The starting design is a 91-residue helical minibinder that lies with its first helix across the strands of a bacterial mRNA interferase. All structures and binding changes here are computed, and none is confirmed by measurement.

Target: MLIPKRGDMYVADLGQGIGSEQANERPVVIIQNNKGNHYADTTIIVPITSQMKAQLPNHVIIHYGILTKYQGCVLTEQIRTISVLRLKKYIGRLSEKDIRRIEKALRISLDMDNKGLK

Starting design: DKREEAAQELLGEANLMAFFLEEGEVEITMEEIKEYARYLAESLKENEVDLEEYKKEAKKIMGSEDGPKEKFKRFYKVLIKLLKKEIKKEQ

Backbone model:
């Protein structure tokens, strides 16, 4: 069975979606802790889109080239659990810096500070 | 250790670009492929990957009549081949 690692990127088949849900085959980042990834047959992901989205504190811009137009937006509010069977193709890893930016954005999406958005 | 992490980061960049380019979500011009070729050379040098094979293939690719999207596909294939040596495990 495939064992993904936190910070890995995959192309995942997210299935059908409704409305603005990220759907079909899309790049995703693995955000589940590695103990969970080792023992479970599911993992937790956030999707990446090339579409420019509103500048929100829960979105993270990552770059995949030297030119500014080659950037992706990590949508932490679209976090979900998926079966590892949905992971189709290994893409690579994000830097530790980008992983930490995603962690910060997730706290905002999930209101983990108990202060709300203000 | 650090070399493997750096190779996986560069692989991730290349694979994302390939995915979005194939899906038609981004485009690349001839000027941009030239900049990309220089970017790859610097990235491979910093990660101590075999630059000799890259330079040889890059000269062939840039000297061809191919358009920029086809040149990218050829650079991508070269890059993947070189980076597999640096990555311990892929699934």
């Amino acid at each position: 069975m495939l064992i993904p690692k936190r910070g890995d990127m995959y192309v995942a088949d997210l299935g059908q979606g409704i409305g603005s849900e990220q759907a079909n085959e899309r790049p995703v980042v693995i955000i589940q802790n590695n103990k969970g990834n080792h023992y479970a047959d599911t993992t937790i992901i956030v999707p990446i889109t090339s579409q420019m989205k509103a500048q929100l504190p829960n979105h993270v811009i990552i770059h995949y080239g030297i030119l500014t137009k080659y950037q992706g937006c990590v949508l932490t509010e679209q976090i979900r659990t998926i079966s590892v069977l949905r992971l189709k193709k290994y893409i690579g890893r994000l830097s530790e810096k980008d992983i930490r930016r995603i962690e910060k954005a997730l706290r905002i999406s999930l209101d983990m500070d108990n202060k709300g958005l203000k | 250790d650090k070399r493997e992490e750096a190779a996986q980061e560069l692989l991730g960049e290349a694979n994302l670009m390939a995915f979005f380019l194939e899906e038609g979500e981004v485009e690349i011009t001839m000027e941009e492929i030239k900049e990309y070729a220089r970017y790859l050379a610097e990235s491979l040098k910093e990660n101590e990957v075999d630059l000799e094979e890259y330079k040889k293939e890059a000269k062939k690719i840039m000297g061809s009549e191919d358009g920029p999207k086809e040149k990218f596909k050829r650079f991508y294939k070269v890059l993947i081949k070189l980076l597999k040596k640096e990555i311990k495990k892929e699934q």

On helix 1, L16, F19 and F20 cover a largely nonpolar patch formed by the target's M9, V11, P27, Y64 and I91, while Q8 and N15 hydrogen-bond to the target's backbone. The following loop and helix 2 meet the target's loop around I66 to Y70. Each design alters the best one so far, the working design, and is compared with it.

We begin with I28V and E32L. The binder's I28 grazes target Y70; E32 lies against target L67, salt-bridges K69 and hydrogen-bonds to Y70. The pair is predicted to reduce affinity. V28 makes no steady contact and L32 touches only target Y70, so lost polar bonds are a plausible cause.

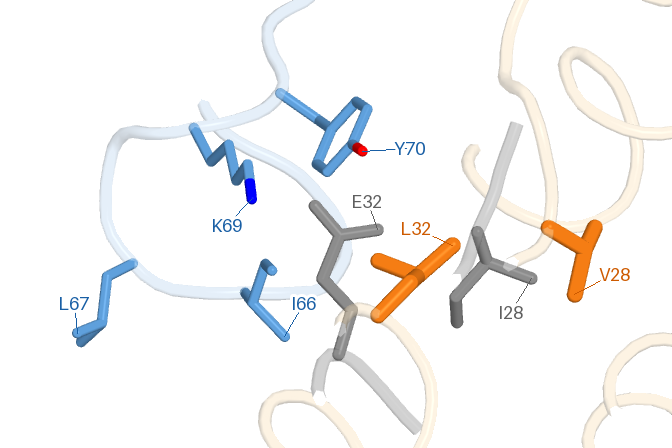
E32L and I28V beside target I66, L67, K69 and Y70, with old side chains gray, new ones orange and target residues blue. Only one of the repeated predictions is pictured each time, with dashes for its possible hydrogen bonds; only those that persist from model to model count as bonds in the text.

Next come N15W and I28F. N15 rests against target I91 and hydrogen-bonds to its backbone, and I28 is at the loop's edge of the interface. The prediction is strongly unfavorable, with no reliable placement of the binder. Tryptophan probably cannot reproduce the small amide's bond, though either bulky ring could be responsible.

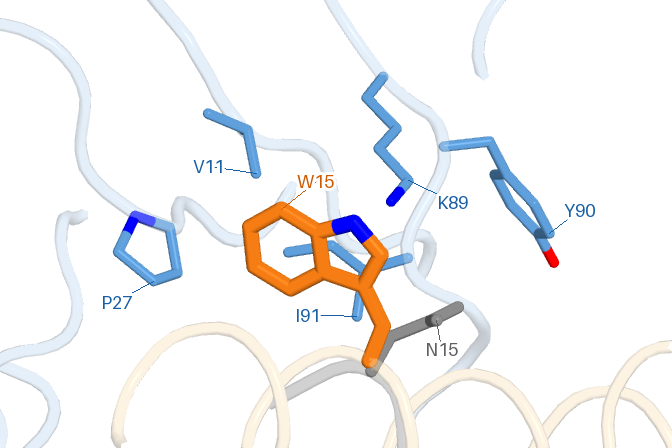
N15W, laid onto the earlier design's pose, near target K89, Y90 and I91.

L11P, at a helix 1 residue brushing target Y90 and I91, is paired with E32L, which again removes the partner of target K69. With these in place, modelled binding is far weaker and the pose uncertain. E32L did less harm in its earlier pairing, so I suspect the proline, which disrupts helical hydrogen bonding.

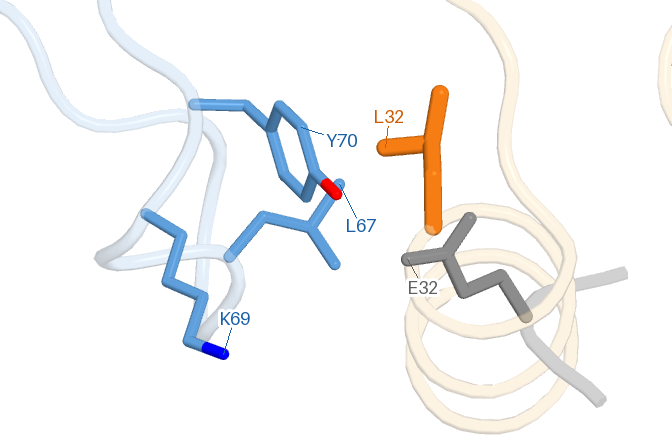
E32L beside target L67, K69 and Y70.

E32F replaces that same glutamate, while E90D alters a helix 4 residue with no steady target contact. Think of this as a predicted downgrade. F32 lies against target L67 and Y70 but, like leucine, cannot pair with K69, which suggests that nonpolar contact does not replace the charge.

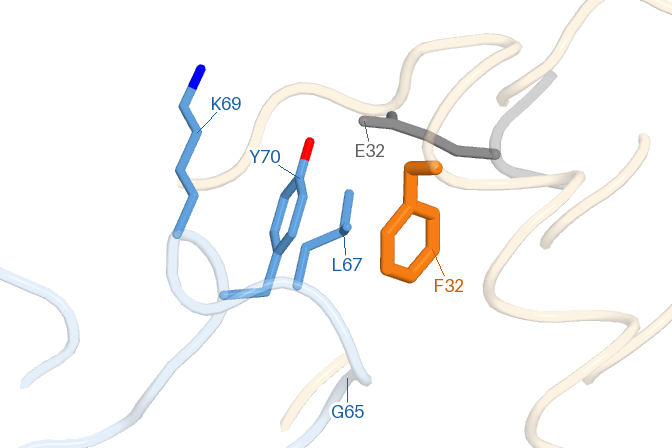
E32F among target G65, L67, K69 and Y70.

E13Q changes a helix 1 residue touching target Y64, and E35D a helix 2 residue skimming target L67. Carrying both, the binder is expected to bind like the working design. Q13 still meets target Y64 and D35 brushes target I66, so the contact at 13 seems not to need an acid.

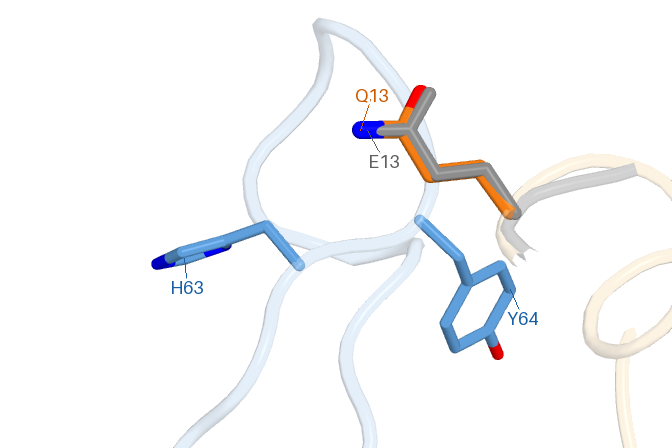
E13Q next to target H63 and Y64.

M17H and F20L both fall on helix 1, where M17 touches target Y64 and Y70 and F20 spans target P27, T49, S50 and Y64. Computed affinity drops sharply, and no dependable pose emerges. A polar histidine may sit poorly between the tyrosines, but its effect cannot be separated from the leucine's.

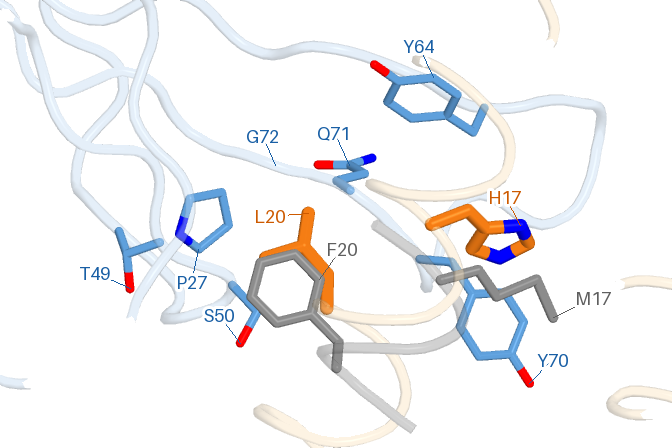
F20L and M17H near target P27, S50, Y64 and Y70.

E9I and L11M act earlier in the helix, where E9 touches target S95 and L11 only grazes target Y90 and I91. The prediction is favorable, and this becomes the working design. I9 reaches target R93 as well as S95, and M11 settles against target Y90. Both plausibly add nonpolar contact along this edge.

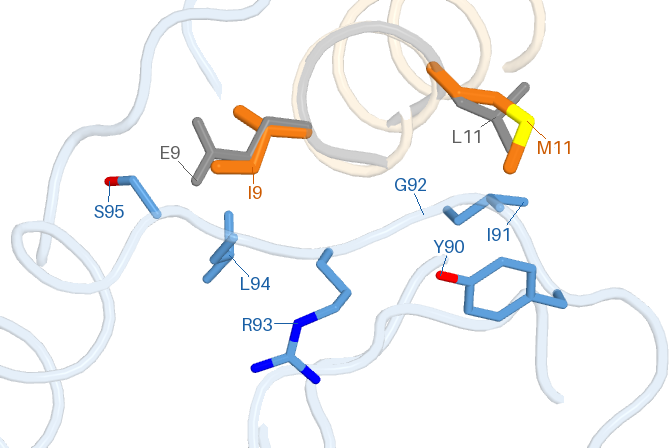
E9I and L11M along the target's Y90 to S95.

M11Q replaces the methionine against target Y90, and Y36R a helix 2 tyrosine barely reaching target I66. With them, predicted binding is much weaker. Q11 merely brushes target I91, while R36 meets target L67 and T68. The binder's Q8 loses target R93 and L16 loses target M9, as though helix 1 has shifted out of its seat.

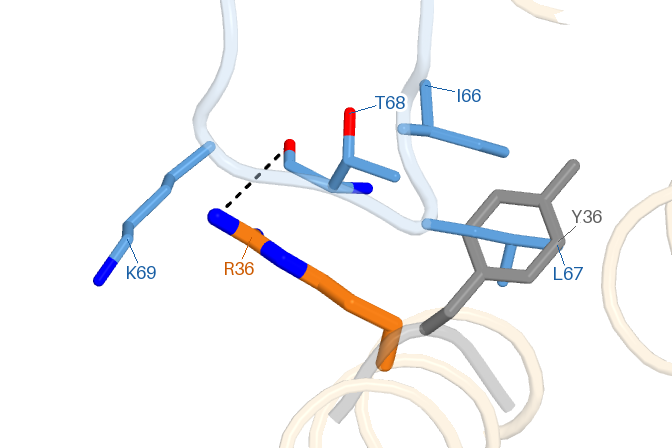
Y36R, with the old binder laid onto the new pose, near target I66, L67, T68 and K69.

Now take Q8N and E25Y. Q8 lies against target R93, backbone bonded to backbone; E25, in the loop, salt-bridges target R26 and hydrogen-bonds to S50. The pair is neutral in the prediction. N8 keeps target R93 and adds a hydrogen bond to Y90, while Y25 touches target S50 and bonds to Q51, perhaps offsetting the lost bridge.

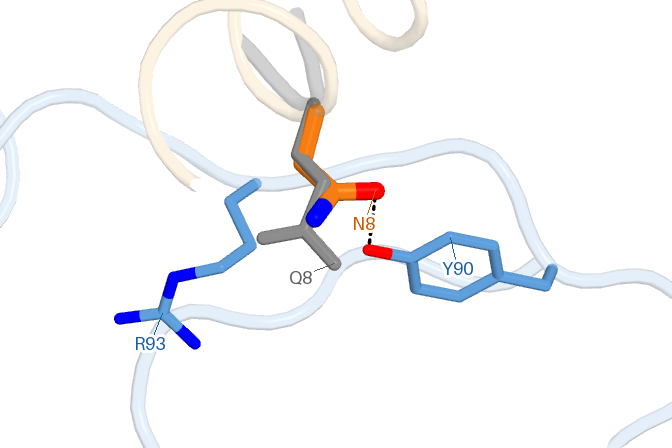
Q8N beside target Y90 and R93.

Q8D revisits the neighbor of target R93, together with F19E at a ring covering target V11 and P27. This binder is expected to bind far worse. D8 preserves the glutamine's contacts, while E19 keeps target V11 and salt-bridges K89 but leaves P27. Putting a charge on the nonpolar patch is the likelier cost.

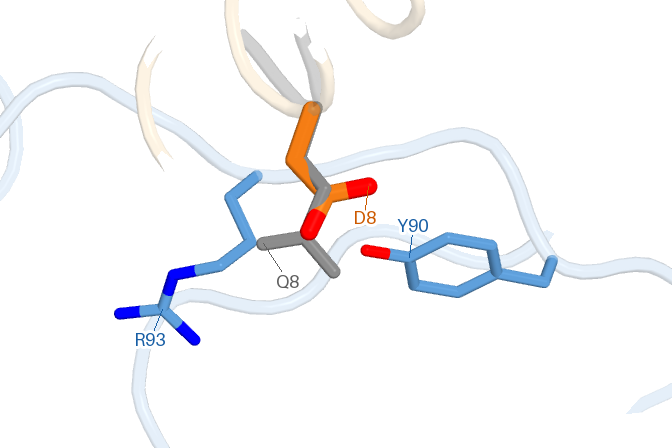
Q8D beside target Y90 and R93.

Q8H, again beside target R93, comes with F20G, removing the ring that lies across target P27, I48, T49, S50 and Y64. Predicted affinity is about unchanged. G20 scarcely reaches target S50, but H8 adds packing and a hydrogen bond with target Y90, and the binder's E5 pairs with target R93. These gains may compensate; either way, F20 is not indispensable.

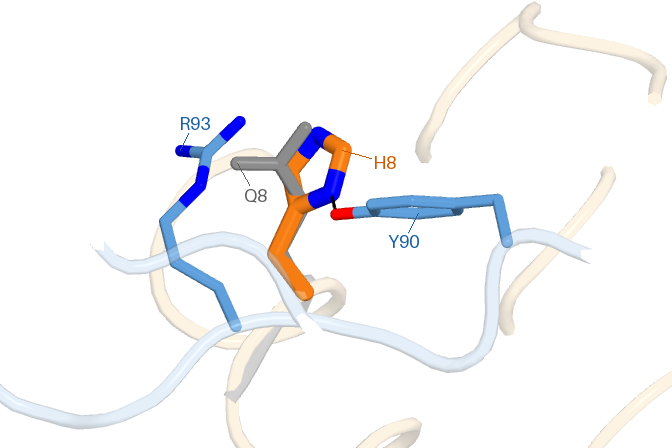
Q8H beside target Y90 and R93.

Q8K and E13R put positive charges at the residues touching target R93 and Y64, respectively. The computed effect is favorable, and both are carried forward. K8 and R13 keep the old contacts, and the binder's E5 gains a salt bridge to target R93. Arginine can stack well on tyrosine, but that bridge also appeared in a neutral design, so the explanation is incomplete.

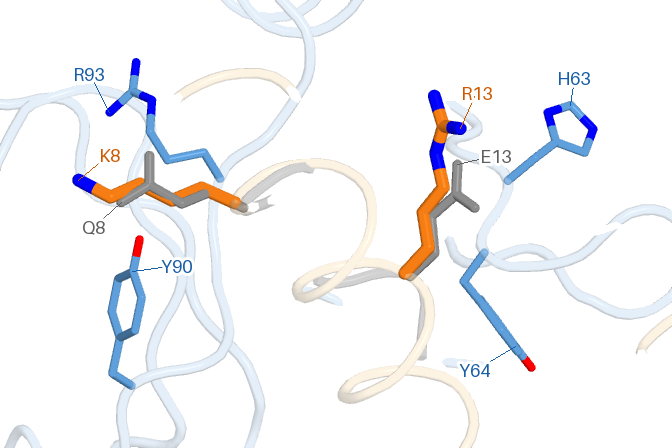
Q8K and E13R near target H63, Y64, Y90 and R93.

I9K replaces the isoleucine against target R93 and S95, and F20Y adds a hydroxyl to the ring on target P27, S50 and Y64. Modelled binding is now weaker. Y20 keeps those contacts and bonds to the backbone of target I48, while K9 salt-bridges target E96. However, neither K9 nor K8 now packs against target R93, possibly because positive charges crowd together.

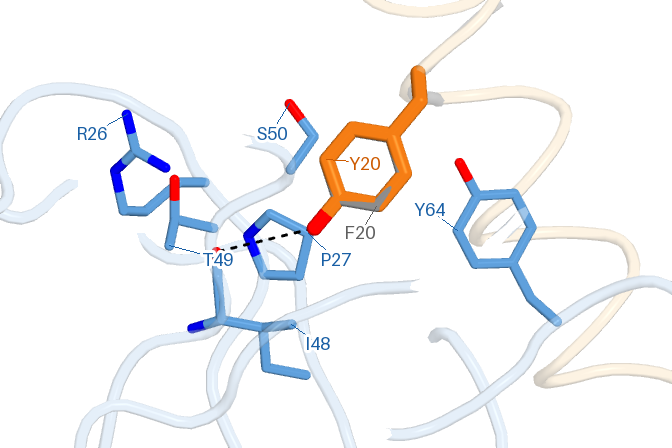
F20Y among target P27, I48, S50 and Y64.

V26A trims a loop residue resting on target Y70, and E35Q alters one with no steady contact. Consider the pair neutral for predicted binding. A26 loses the tyrosine and Q35 lightly touches target I66 and L67, suggesting that the valine contributes little.

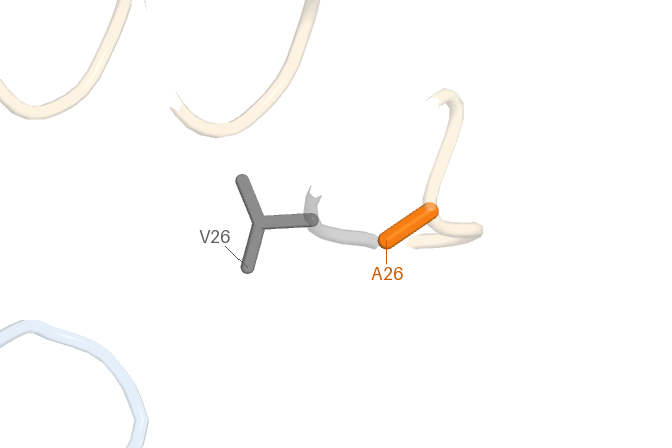
V26A, with the old binder laid onto the new pose and no target residue close enough to draw.

L16W enlarges the leucine nestled among target M9, P27, Y64 and I91, while E25D shortens the partner of target R26 and S50. The binder is predicted to bind much worse and has no trustworthy pose. Since position 25 accepted tyrosine earlier, the likelier trouble is a tryptophan too large for the leucine's pocket.

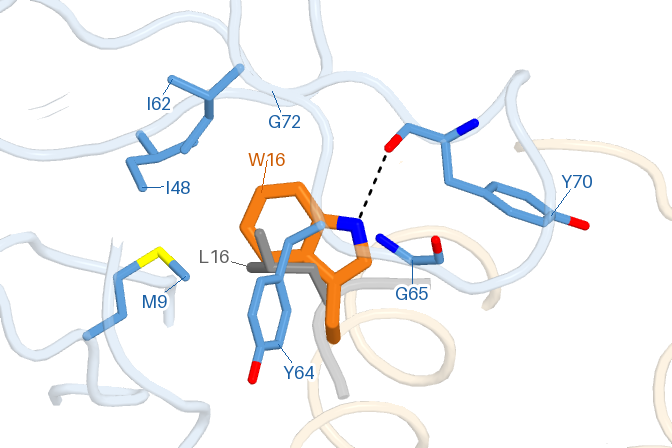
L16W among target M9, I48, I62 and Y64.

E27D shortens a loop residue whose backbone bonds to target K69, and M30E changes a helix 2 residue without steady target contact. Together they enhance predicted affinity and join the working design. D27 keeps the backbone bond and adds a salt bridge to target K69, probably because the shorter side chain places its charge better. E30 stays off the target, though it could help indirectly.

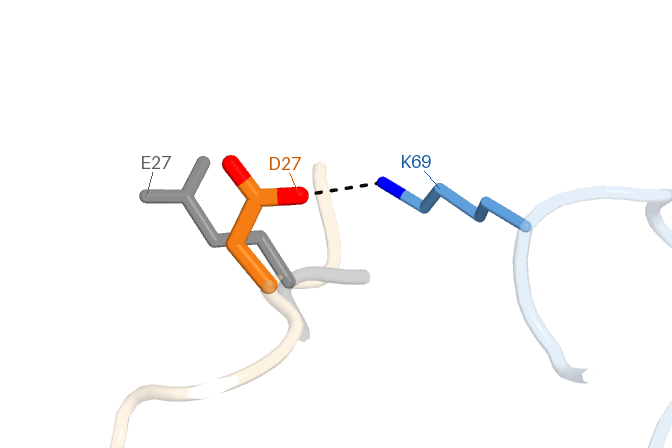
E27D beside target K69.

I28A and Y76A shrink residues that only graze the target, the first at K69 and Y70, the second, from helix 4, at K89. The prediction is unfavorable. A28 retains its light contacts and A76 has no steady one. The interface hardly explains this; the larger side chains may support the binder's own fold.

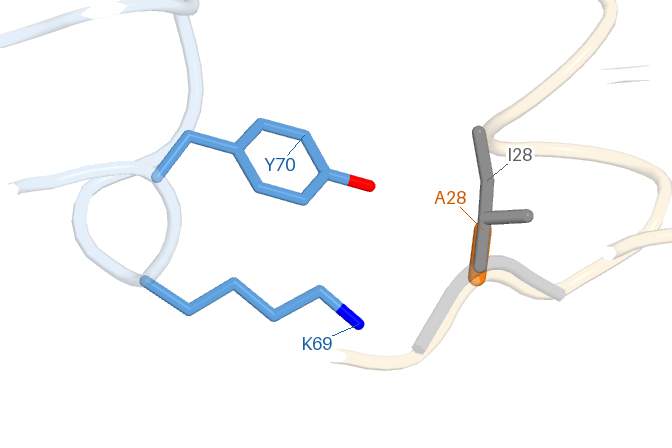
I28A near target K69 and Y70.

E23K and R38E reverse charges on helices 1 and 2, where neither residue steadily touches the target. Expected binding stays about the same. The new side chains also make no lasting contact, which probably explains the indifference.

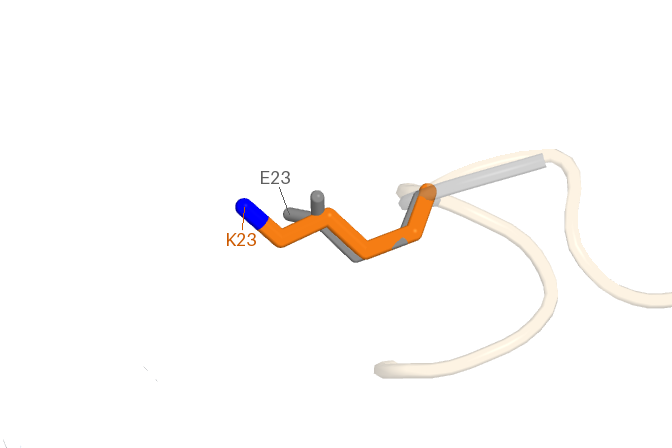
E23K, with no target residue close enough to draw.

The best design overall carries Q8K, E9I, L11M, E13R, E27D and M30E. Its interface is modelled with confidence, and it is predicted to bind far better than the start.

Final design: DKREEAAKILMGRANLMAFFLEEGEVDITEEEIKEYARYLAESLKENEVDLEEYKKEAKKIMGSEDGPKEKFKRFYKVLIKLLKKEIKKEQ

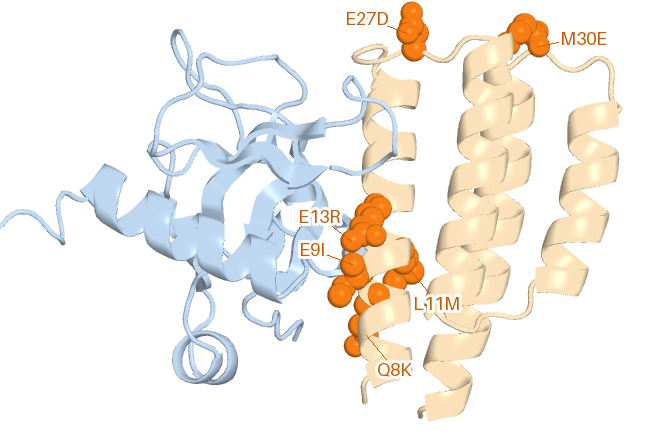
The final complex, with the target pale blue, the binder pale orange and side chains that differ from the start as orange spheres.

Because the changes came in pairs, what this target wants is partly inferred. The predictions favor an unbroken first helix with leucine at 16 and a nonpolar ring at 19 over the target's M9, V11, P27 and I91, asparagine at 15 for the target's backbone, and methionine at 17 against its Y64 and Y70. Nonpolar side chains at 9 and 11 suit the target's Y90 to S95 edge, and K8 with R13 is favored as a pair. Position 8 bonds through its backbone and accepts several side chains, while 20 and 25 allow some latitude.

Around the target's K69, the predictions favor acids at binder positions 27 and 32. They argue against proline in helix 1, tryptophan at 15 or 16, charge at 19, a nonpolar residue at 32, and stripping 28 and 76 to alanine together. A new salt bridge does not appear to be worth having if it costs the packing that seats helix 1.